Mutating an antibody Fv against a YchJ family protein

The target is a YchJ family protein from Actinomycetes, possibly a single domain of it: MAPTAERLMRSRFTAFARNDIDHLLRSWHPSTRPALLEPYAGLRWYRLDILRTERGGPFDRDGVVEFRAFHKGDRVGEQHEVSSFVREDGAWFYVAAF

The starting Fv, with its heavy chain (HC) and light chain (LC) each numbered sequentially: VH: EVKLVESGGGLVKPGGSLKLSCAASGFTPDIGMRSWIRQTPEKRLEWVATIVINYTNGYYPDSVKGRFTISKDNARNTLYLQMSSLRSGDTALYYCTRGINPEESPVVWGQGTTVTVSS VL: DVLMTQTPLSLPVSLGDQASISCRSSQSGLPFSLNLKMEWYLQKPGQSPKLLIYKTSNRFSGVPDRFSGSGSGTDFTLKISRVEAEDLGVYYCFQRRAPELTFGSGTKLEIK

Backbone model:
Amino acid sequence: MAPTAERLMRSRFTAFARNDIDHLLRSWHPSTRPALLEPYAGLRWYRLDILRTERGGPFDRDGVVEFRAFHKGDRVGEQHEVSSFVREDGAWFYVAAF
Amino acid sequence: EVKLVESGGGLVKPGGSLKLSCAASGFTPDIGMRSWIRQTPEKRLEWVATIVINYTNGYYPDSVKGRFTISKDNARNTLYLQMSSLRSGDTALYYCTRGINPEESPVVWGQGTTVTVSS
Amino acid sequence: DVLMTQTPLSLPVSLGDQASISCRSSQSGLPFSLNLKMEWYLQKPGQSPKLLIYKTSNRFSGVPDRFSGSGSGTDFTLKISRVEAEDLGVYYCFQRRAPELTFGSGTKLEIK
Repeated sequence: MAPTAERLMRSRFTAFARNDIDHLLRSWHPSTRPALLEPYAGLRWYRLDILRTERGGPFDRDGVVEFRAFHKGDRVGEQHEVSSFVREDGAWFYVAAF
Repeated sequence: EVKLVESGGGLVKPGGSLKLSCAASGFTPDIGMRSWIRQTPEKRLEWVATIVINYTNGYYPDSVKGRFTISKDNARNTLYLQMSSLRSGDTALYYCTRGINPEESPVVWGQGTTVTVSS
Repeated sequence: DVLMTQTPLSLPVSLGDQASISCRSSQSGLPFSLNLKMEWYLQKPGQSPKLLIYKTSNRFSGVPDRFSGSGSGTDFTLKISRVEAEDLGVYYCFQRRAPELTFGSGTKLEIK
């Protein structure tokens, strides 16, 4: 169980890199969770840079994590996201990218 | 139910400044994305600025970065766009927009306020 | 960085025709952000843009079933099965790749 939003984001990055669909769906807040999540097999995710966070600590109720995620494979590139998280019943959940 | 009203547009000389406001009425959620989008005289829609309601950092395309600042006043349910160093290319109809839920489509648009940058 | 190439730029039609508008994104949807779904807006003269299609294929409330959206990856299409006078205007595709918002250049649907 991730103690912070940043730690959850890092675990979700690893899950994307390993195609761990179960972890991605379990860590996704029910209000925004997709019914189906299919991997994009042409990319290898290899680096995550956390650029900034606001709130998201062990006792906060919400948090925002801004990051860059880097990939290789069919295309070389990066993805810049600002993602929101909430903590419910002692667990952090991913809500949405902005 | 949610209604957005932009104000603060007008005629300004190159190099000048304006501050646009967007007042929201009706029930609005405390989460989501707020954006300014402009429509040029050529009818192109261009993103100008975004702020997430529960985050302090604003985001801008290179064309306005350093010249425009988006901000919010949650108590007044109002979004602002401070524009400085205005150029003729900034002439446009400026819309404020907001999503209704975390999935963040710009579903609600105001009617816009016109900014004209001319000598 | 993301470019949205919208074709055609002008689409002259007769009432009752089928119409098809294409939008191509310079980058495909990525697994990290499912928000890279395509949206379509219609702007009628004198009005602000109105959402027609979200999440690639879902019609927004009040949008007639003659509108349909489809596509995946980089290629997306809006179809109108029988054009009516109220459908005339400029159509924009839209994609969010947070924190960036990108619109296509527009397709003017007009009477032949």

All structures and binding effects here are computed, so however reasonable they look, they remain unmeasured predictions.

Problem 1. The starting design is the first reference. What happens when LC Pro99, in CDR-L3, is mutated to Leu?

Solution. The mutant is predicted to bind much more weakly. LC Pro99 rests against target His80, on a strand, whereas with Leu the Fv cannot be placed reliably on the target. Proline restricts the backbone, so its ring may both supply a compact contact and hold the loop in shape. The reference is unchanged.

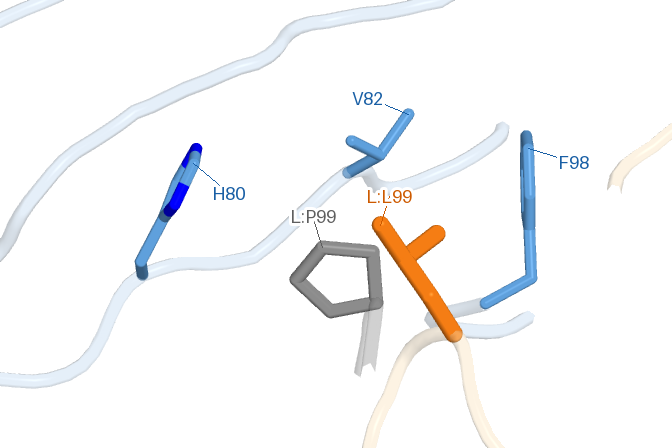
LC Pro99 to Leu near target His80, Val82 and Phe98, with the old side chain in gray, the new one in orange and target residues in blue. Dashes in these pictures mark polar contacts in a single prediction; the text follows the consensus of the predictions, so the two can differ.

Problem 2. What is the effect of LC Leu34 to Gly, in CDR-L1?

Solution. Predicted binding stays about the same. The leucine lies against target Trp28, which glycine only grazes. LC Ser33 also loses its backbone hydrogen bond to target Glu81, while HC Glu103 gains contact with target Thr32. Either the leucine contributes little here or the changes offset one another. The mutation is not kept.

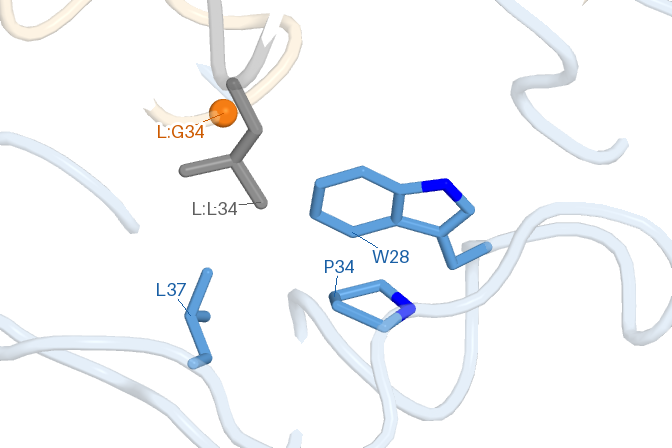
LC Leu34 to Gly, with target Trp28, Pro34 and Leu37.

Problem 3. How does CDR-L1 respond to LC Leu30 to Val, Pro31 to Tyr and Phe32 to Val together?

Solution. The modelled interface improves. LC Val30 keeps the leucine's contact with target Leu43, adds Tyr40 and makes a backbone hydrogen bond to Gln79. LC Tyr31 lies against target Glu81, where the proline touched Tyr40. LC Phe32 reached a broad, largely hydrophobic patch of target Met9, Phe13, Phe16, Trp45, Phe67, Ala69 and Gln79. The smaller valine retains Phe16 and Trp45, and both touches Glu81 and bonds to it through the backbone.

The loop may benefit from settling along the target strand while still covering aromatic residues, but no single mutation can be credited. All three enter the reference.

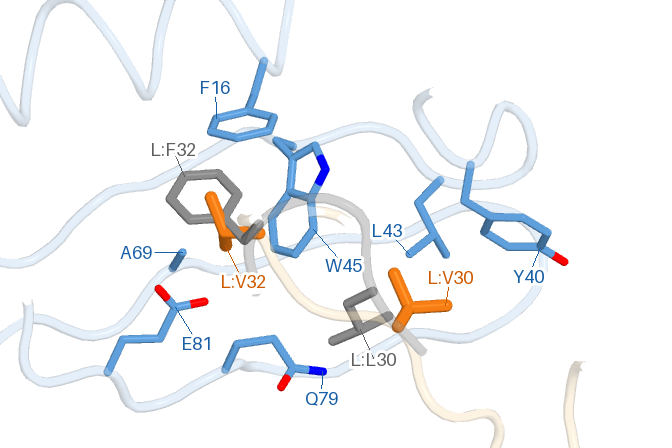
LC Phe32 to Val and Leu30 to Val, with target Phe16, Tyr40, Leu43, Trp45, Gln79 and Glu81.

Problem 4. What follows from HC Tyr55 to Gly, in CDR-H2?

Solution. This design is predicted to bind more tightly. The tyrosine spreads over target Arg52, Glu54, Val64, Glu66 and Val82 and hydrogen bonds to Glu66, while glycine merely brushes Glu54 and Val64.

The neighbors rearrange. HC Asn54 gains hydrogen bonds to target Asp62 and Ser84, and HC Asn57 trades its bond to Glu66 for a backbone bond to Glu54. HC Thr56 loses its bond to target Arg52 and its packing against Glu54. Removing the ring, or adding glycine's flexibility, plausibly lets the loop fit this polar surface better. HC Gly55 is carried forward.

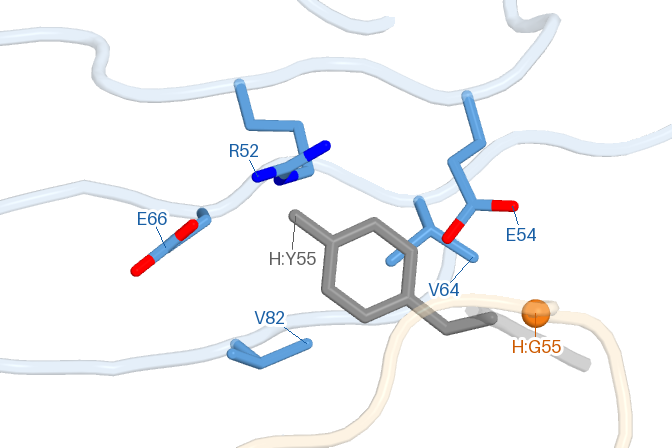
HC Tyr55 to Gly, with target Arg52, Glu54, Val64, Glu66 and Val82.

Problem 5. What comes of combining HC Asn54 to Gly, LC Ser33 to Asn and LC Arg96 to Thr?

Solution. The combination is computed to be strongly unfavorable. In the reference, HC Asn54 hydrogen bonds to target Asp62 and Ser84 and, through its backbone, to Arg55. LC Ser33 hardly reaches target Trp28. LC Arg96, in CDR-L3, lies against target Phe98 and bonds to its backbone. The mutant has no dependable binding mode. Shortening two bonded side chains could explain this, though the trial cannot apportion the blame. The reference stands.

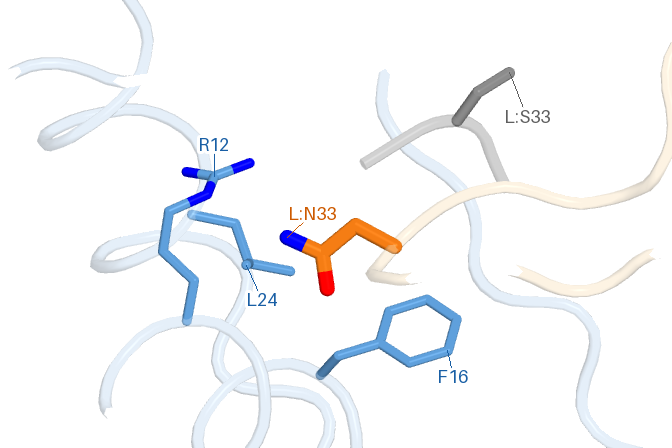
LC Ser33 to Asn, with the variant laid onto the reference pose beside target Arg12, Phe16 and Leu24.

Problem 6. What does LC Ser33 to Asn do alone?

Solution. The Fv is predicted to bind worse. Where serine only skimmed target Trp28, asparagine touches Met9 and Tyr94, hydrogen bonds to Arg12 and Ser83, and makes backbone bonds to Glu81 and Tyr94.

The whole Fv moves, however. HC Pro102, LC Tyr31 and LC Val32 gain contacts with target Val95, Glu81 and Phe13, respectively. Meanwhile HC Asn54 loses its bond to target Ser84, HC Asn101 leaves Thr32, and LC Arg97 leaves Glu81. A residue can apparently gain bonds at the expense of the overall fit. Serine stays.

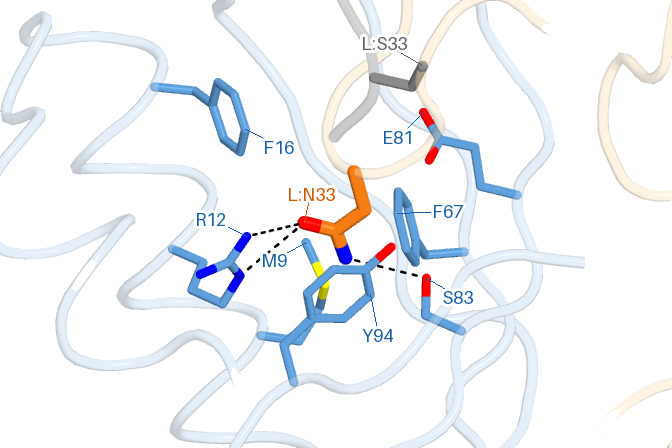
LC Ser33 to Asn, with the old binder laid onto the new pose among target Met9, Arg12, Glu81, Ser83 and Tyr94.

Problem 7. And what does HC Asn54 to Gly do alone?

Solution. The modelled interface deteriorates sharply. Glycine preserves the backbone bond to target Arg55 but has no side chain to reach Asp62 or Ser84. The Fv repositions, bringing HC Asn57 against target Glu54 and giving HC Tyr59 a bond to Arg52. Lost are the contacts of HC Tyr59 with target Glu66, HC Asn101 with Thr32, and LC Arg97 with Glu81.

The asparagine's amide probably anchors CDR-H2, and it is retained. Its removal could by itself account for much of the result in trial 5.

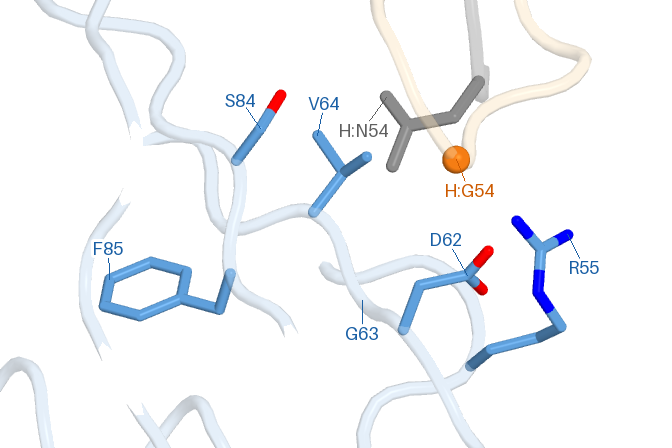
HC Asn54 to Gly, with target Arg55, Asp62, Val64 and Ser84.

Problem 8. How does the design fare with HC Tyr59 to Gly, also in CDR-H2?

Solution. Much weaker binding is predicted. The tyrosine covers target Glu66 and Val82, on the target's strands, and without it no trustworthy complex emerges. Its ring likely supplies packing that the neighbors cannot replace. The same substitution was favorable at HC position 55, so the value of an aromatic residue depends on where it sits. HC Tyr59 remains.

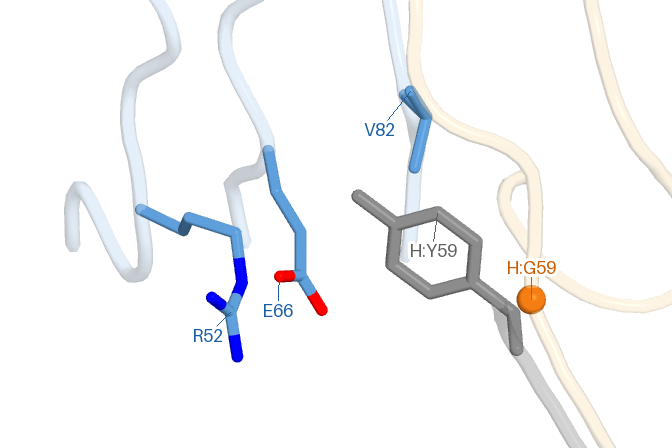
HC Tyr59 to Gly, with the variant laid onto the reference pose near target Arg52, Glu66 and Val82.

Problem 9. What is the result of HC Asn101 to Glu, in CDR-H3?

Solution. This mutation is computed to be highly unfavorable. The asparagine sits against Thr32 in a target loop, and the glutamate version has no well-defined placement. Glutamate is longer, is negatively charged and cannot donate a side-chain hydrogen bond, any of which might suit this spot poorly. The reference keeps Asn.

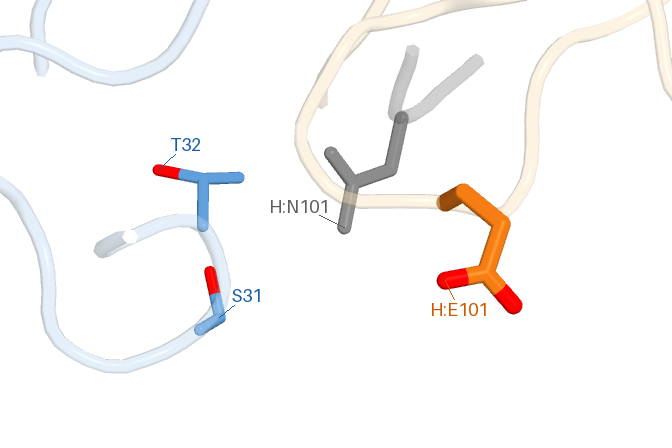
HC Asn101 to Glu, with target Ser31 and Thr32.

Problem 10. What if LC Val30 to Leu and LC Tyr31 to Pro, both returns to the starting residues, accompany LC Arg96 to Leu?

Solution. The design is predicted to bind far worse. In the current reference, LC Val30 touches target Gln79, and LC Tyr31 is modelled against Met9, Arg12, Phe16 and Phe67, a different setting from that in trial 3. LC Arg96 contacts target Phe98 and bonds to its backbone.

The mutant's position on the target is uncertain. Proline gives up the aromatic ring, and leucine cannot make arginine's side-chain bond, but these possible costs cannot be separated from the change at LC position 30. None of the mutations is kept.

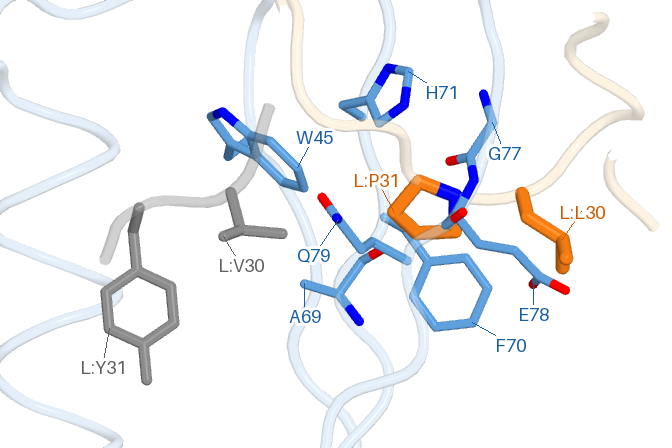
LC Tyr31 to Pro and Val30 to Leu, with the variant laid onto the reference pose near target Trp45, Ala69, Glu78 and Gln79.

Problem 11. What happens with LC Leu34 to Pro?

Solution. The modelled interface deteriorates greatly. The leucine now nestles against target Phe16 and Leu37, and with proline no credible arrangement is found. Glycine made little difference here in trial 2, so proline's backbone constraint may matter more than the loss of leucine. That comparison is tentative because the reference has since changed. Leucine is retained.

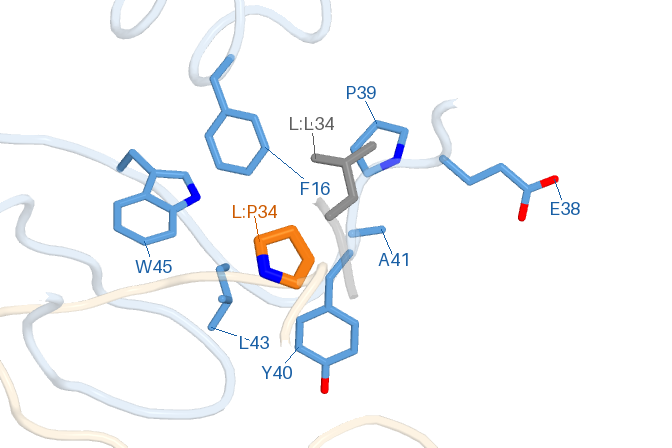
LC Leu34 to Pro, with the variant laid onto the reference pose near target Phe16, Tyr40, Leu43 and Trp45.

Problem 12. What does LC Pro99 to Leu do in the present reference?

Solution. As in trial 1, it is predicted to bind much more weakly. The proline now meets target His80, Glu81 and Val82, and leucine again leaves the docking unresolved. The preference for proline thus survives the changes in CDR-L1 and CDR-H2, and the reference holds.

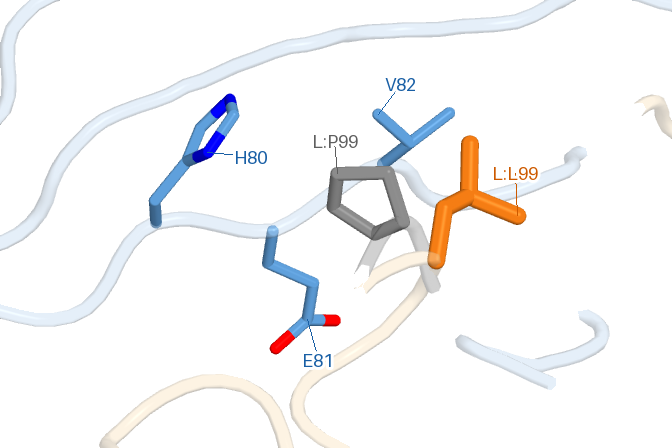
LC Pro99 to Leu, with the variant laid onto the reference pose beside target His80, Glu81 and Val82.

Problem 13. How does LC Pro99 to Tyr compare with the reference?

Solution. Tyrosine is computed to be very unfavorable too. The proline's fit against target His80, Glu81 and Val82 gives way to an unreliable model. Both replacements are larger than proline and release its backbone constraint, so crowding, altered loop shape or both could be responsible. Proline stays.

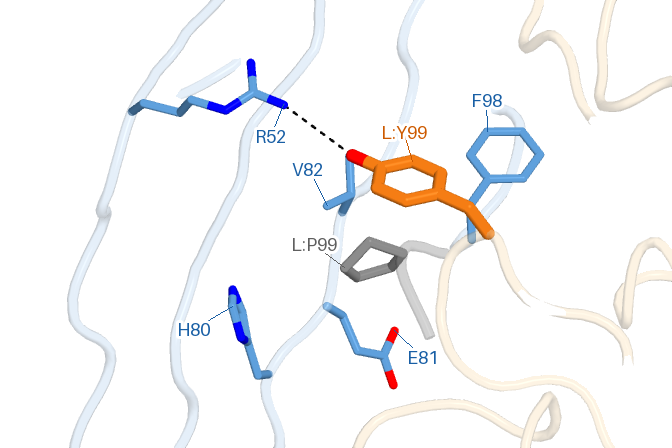
LC Pro99 to Tyr, with target Arg52, His80, Glu81, Val82 and Phe98.

Problem 14. What is the effect of HC Val52 to Leu, in CDR-H2?

Solution. The mutant is predicted to bind better. Valine touches target Phe98, whereas leucine reaches Val64 and Val82. The longer hydrophobic side chain seems well matched to these valines, near the space HC Tyr55 once occupied. Elsewhere, LC Tyr31 gains contact with target Glu81 and a backbone bond to Gln79, so the benefit may not be wholly local. This design becomes the reference.

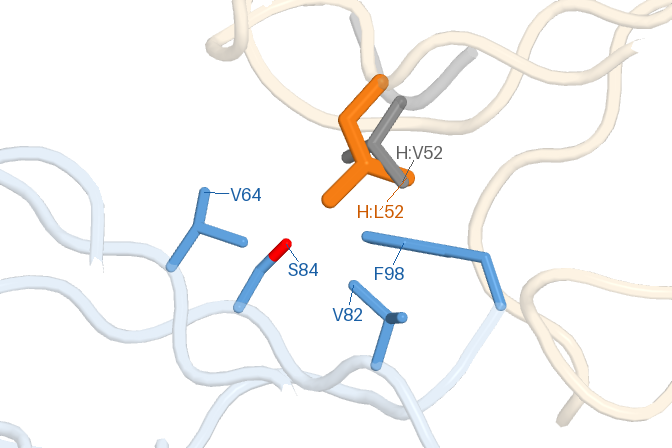
HC Val52 to Leu, with target Val64, Val82, Ser84 and Phe98.

Problem 15. With HC Leu52 in place, what comes of HC Asn101 to Glu, LC Ser33 to Asn and LC Pro99 to Leu together?

Solution. Predicted binding is far weaker. In this reference, HC Asn101 touches target Thr32 and hydrogen bonds to the backbone of Ser31. LC Ser33 bonds to target Glu81 and touches Tyr94, and LC Pro99 meets His80 and Val82. No convincing complex is obtained for the mutant. Each mutation was unfavorable alone in an earlier reference, so all may contribute, and none is adopted.

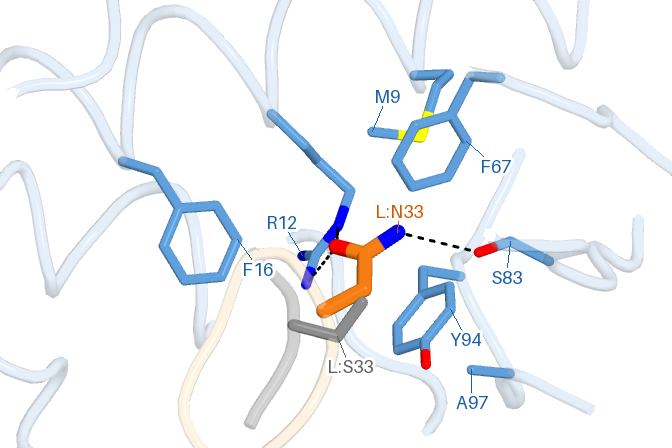
LC Ser33 to Asn, with target Met9, Arg12, Phe16, Ser83 and Tyr94.

The best design overall is the reference from trial 14: VH: EVKLVESGGGLVKPGGSLKLSCAASGFTPDIGMRSWIRQTPEKRLEWVATILINGTNGYYPDSVKGRFTISKDNARNTLYLQMSSLRSGDTALYYCTRGINPEESPVVWGQGTTVTVSS VL: DVLMTQTPLSLPVSLGDQASISCRSSQSGVYVSLNLKMEWYLQKPGQSPKLLIYKTSNRFSGVPDRFSGSGSGTDFTLKISRVEAEDLGVYYCFQRRAPELTFGSGTKLEIK

It carries HC Val52 to Leu and Tyr55 to Gly, along with LC Leu30 to Val, Pro31 to Tyr and Phe32 to Val. It is predicted to bind far more tightly than the starting Fv, and its interface is modelled with confidence.

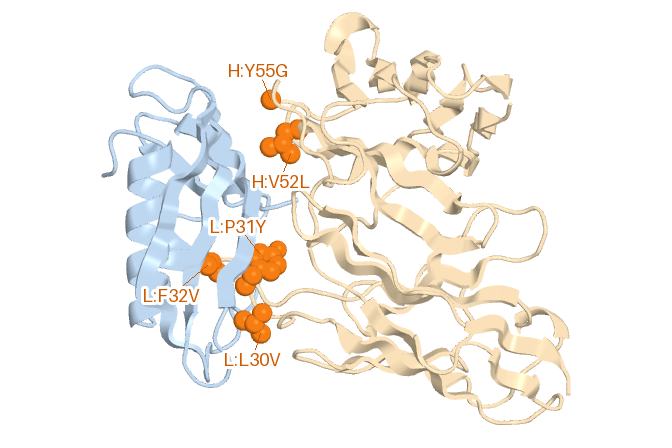
The final complex, with the target in pale blue, the binder in pale orange and side chains that differ from the start as orange spheres.

On the heavy chain, the predictions favor a hydrophobic Leu52 against target Val64 and Val82, an aromatic Tyr59 over target Glu66 and Val82, and Gly rather than Tyr at position 55. They favor neutral amides at HC Asn54, for bonding to target Asp62, and at HC Asn101, beside target Ser31 and Thr32.

On the light chain, they favor Val30, Tyr31 and Val32 as a set, with backbone bonds to target Gln79 and Glu81 and with LC Val32 against the target's aromatic Phe13, Phe16, Trp45 and Phe67. They also favor a small polar LC Ser33 and a compact, rigid LC Pro99 against target His80 and Val82. Target Phe98 is surrounded by HC Ile31, Met33 and Pro102 and LC Arg96 and Ala98, though none of these was tested alone.

The predictions argue against stripping the side chain from HC Asn54 or Tyr59, placing Glu at HC position 101, enlarging LC Ser33 to Asn, putting Pro at LC position 34, or replacing LC Pro99 with a bulkier residue.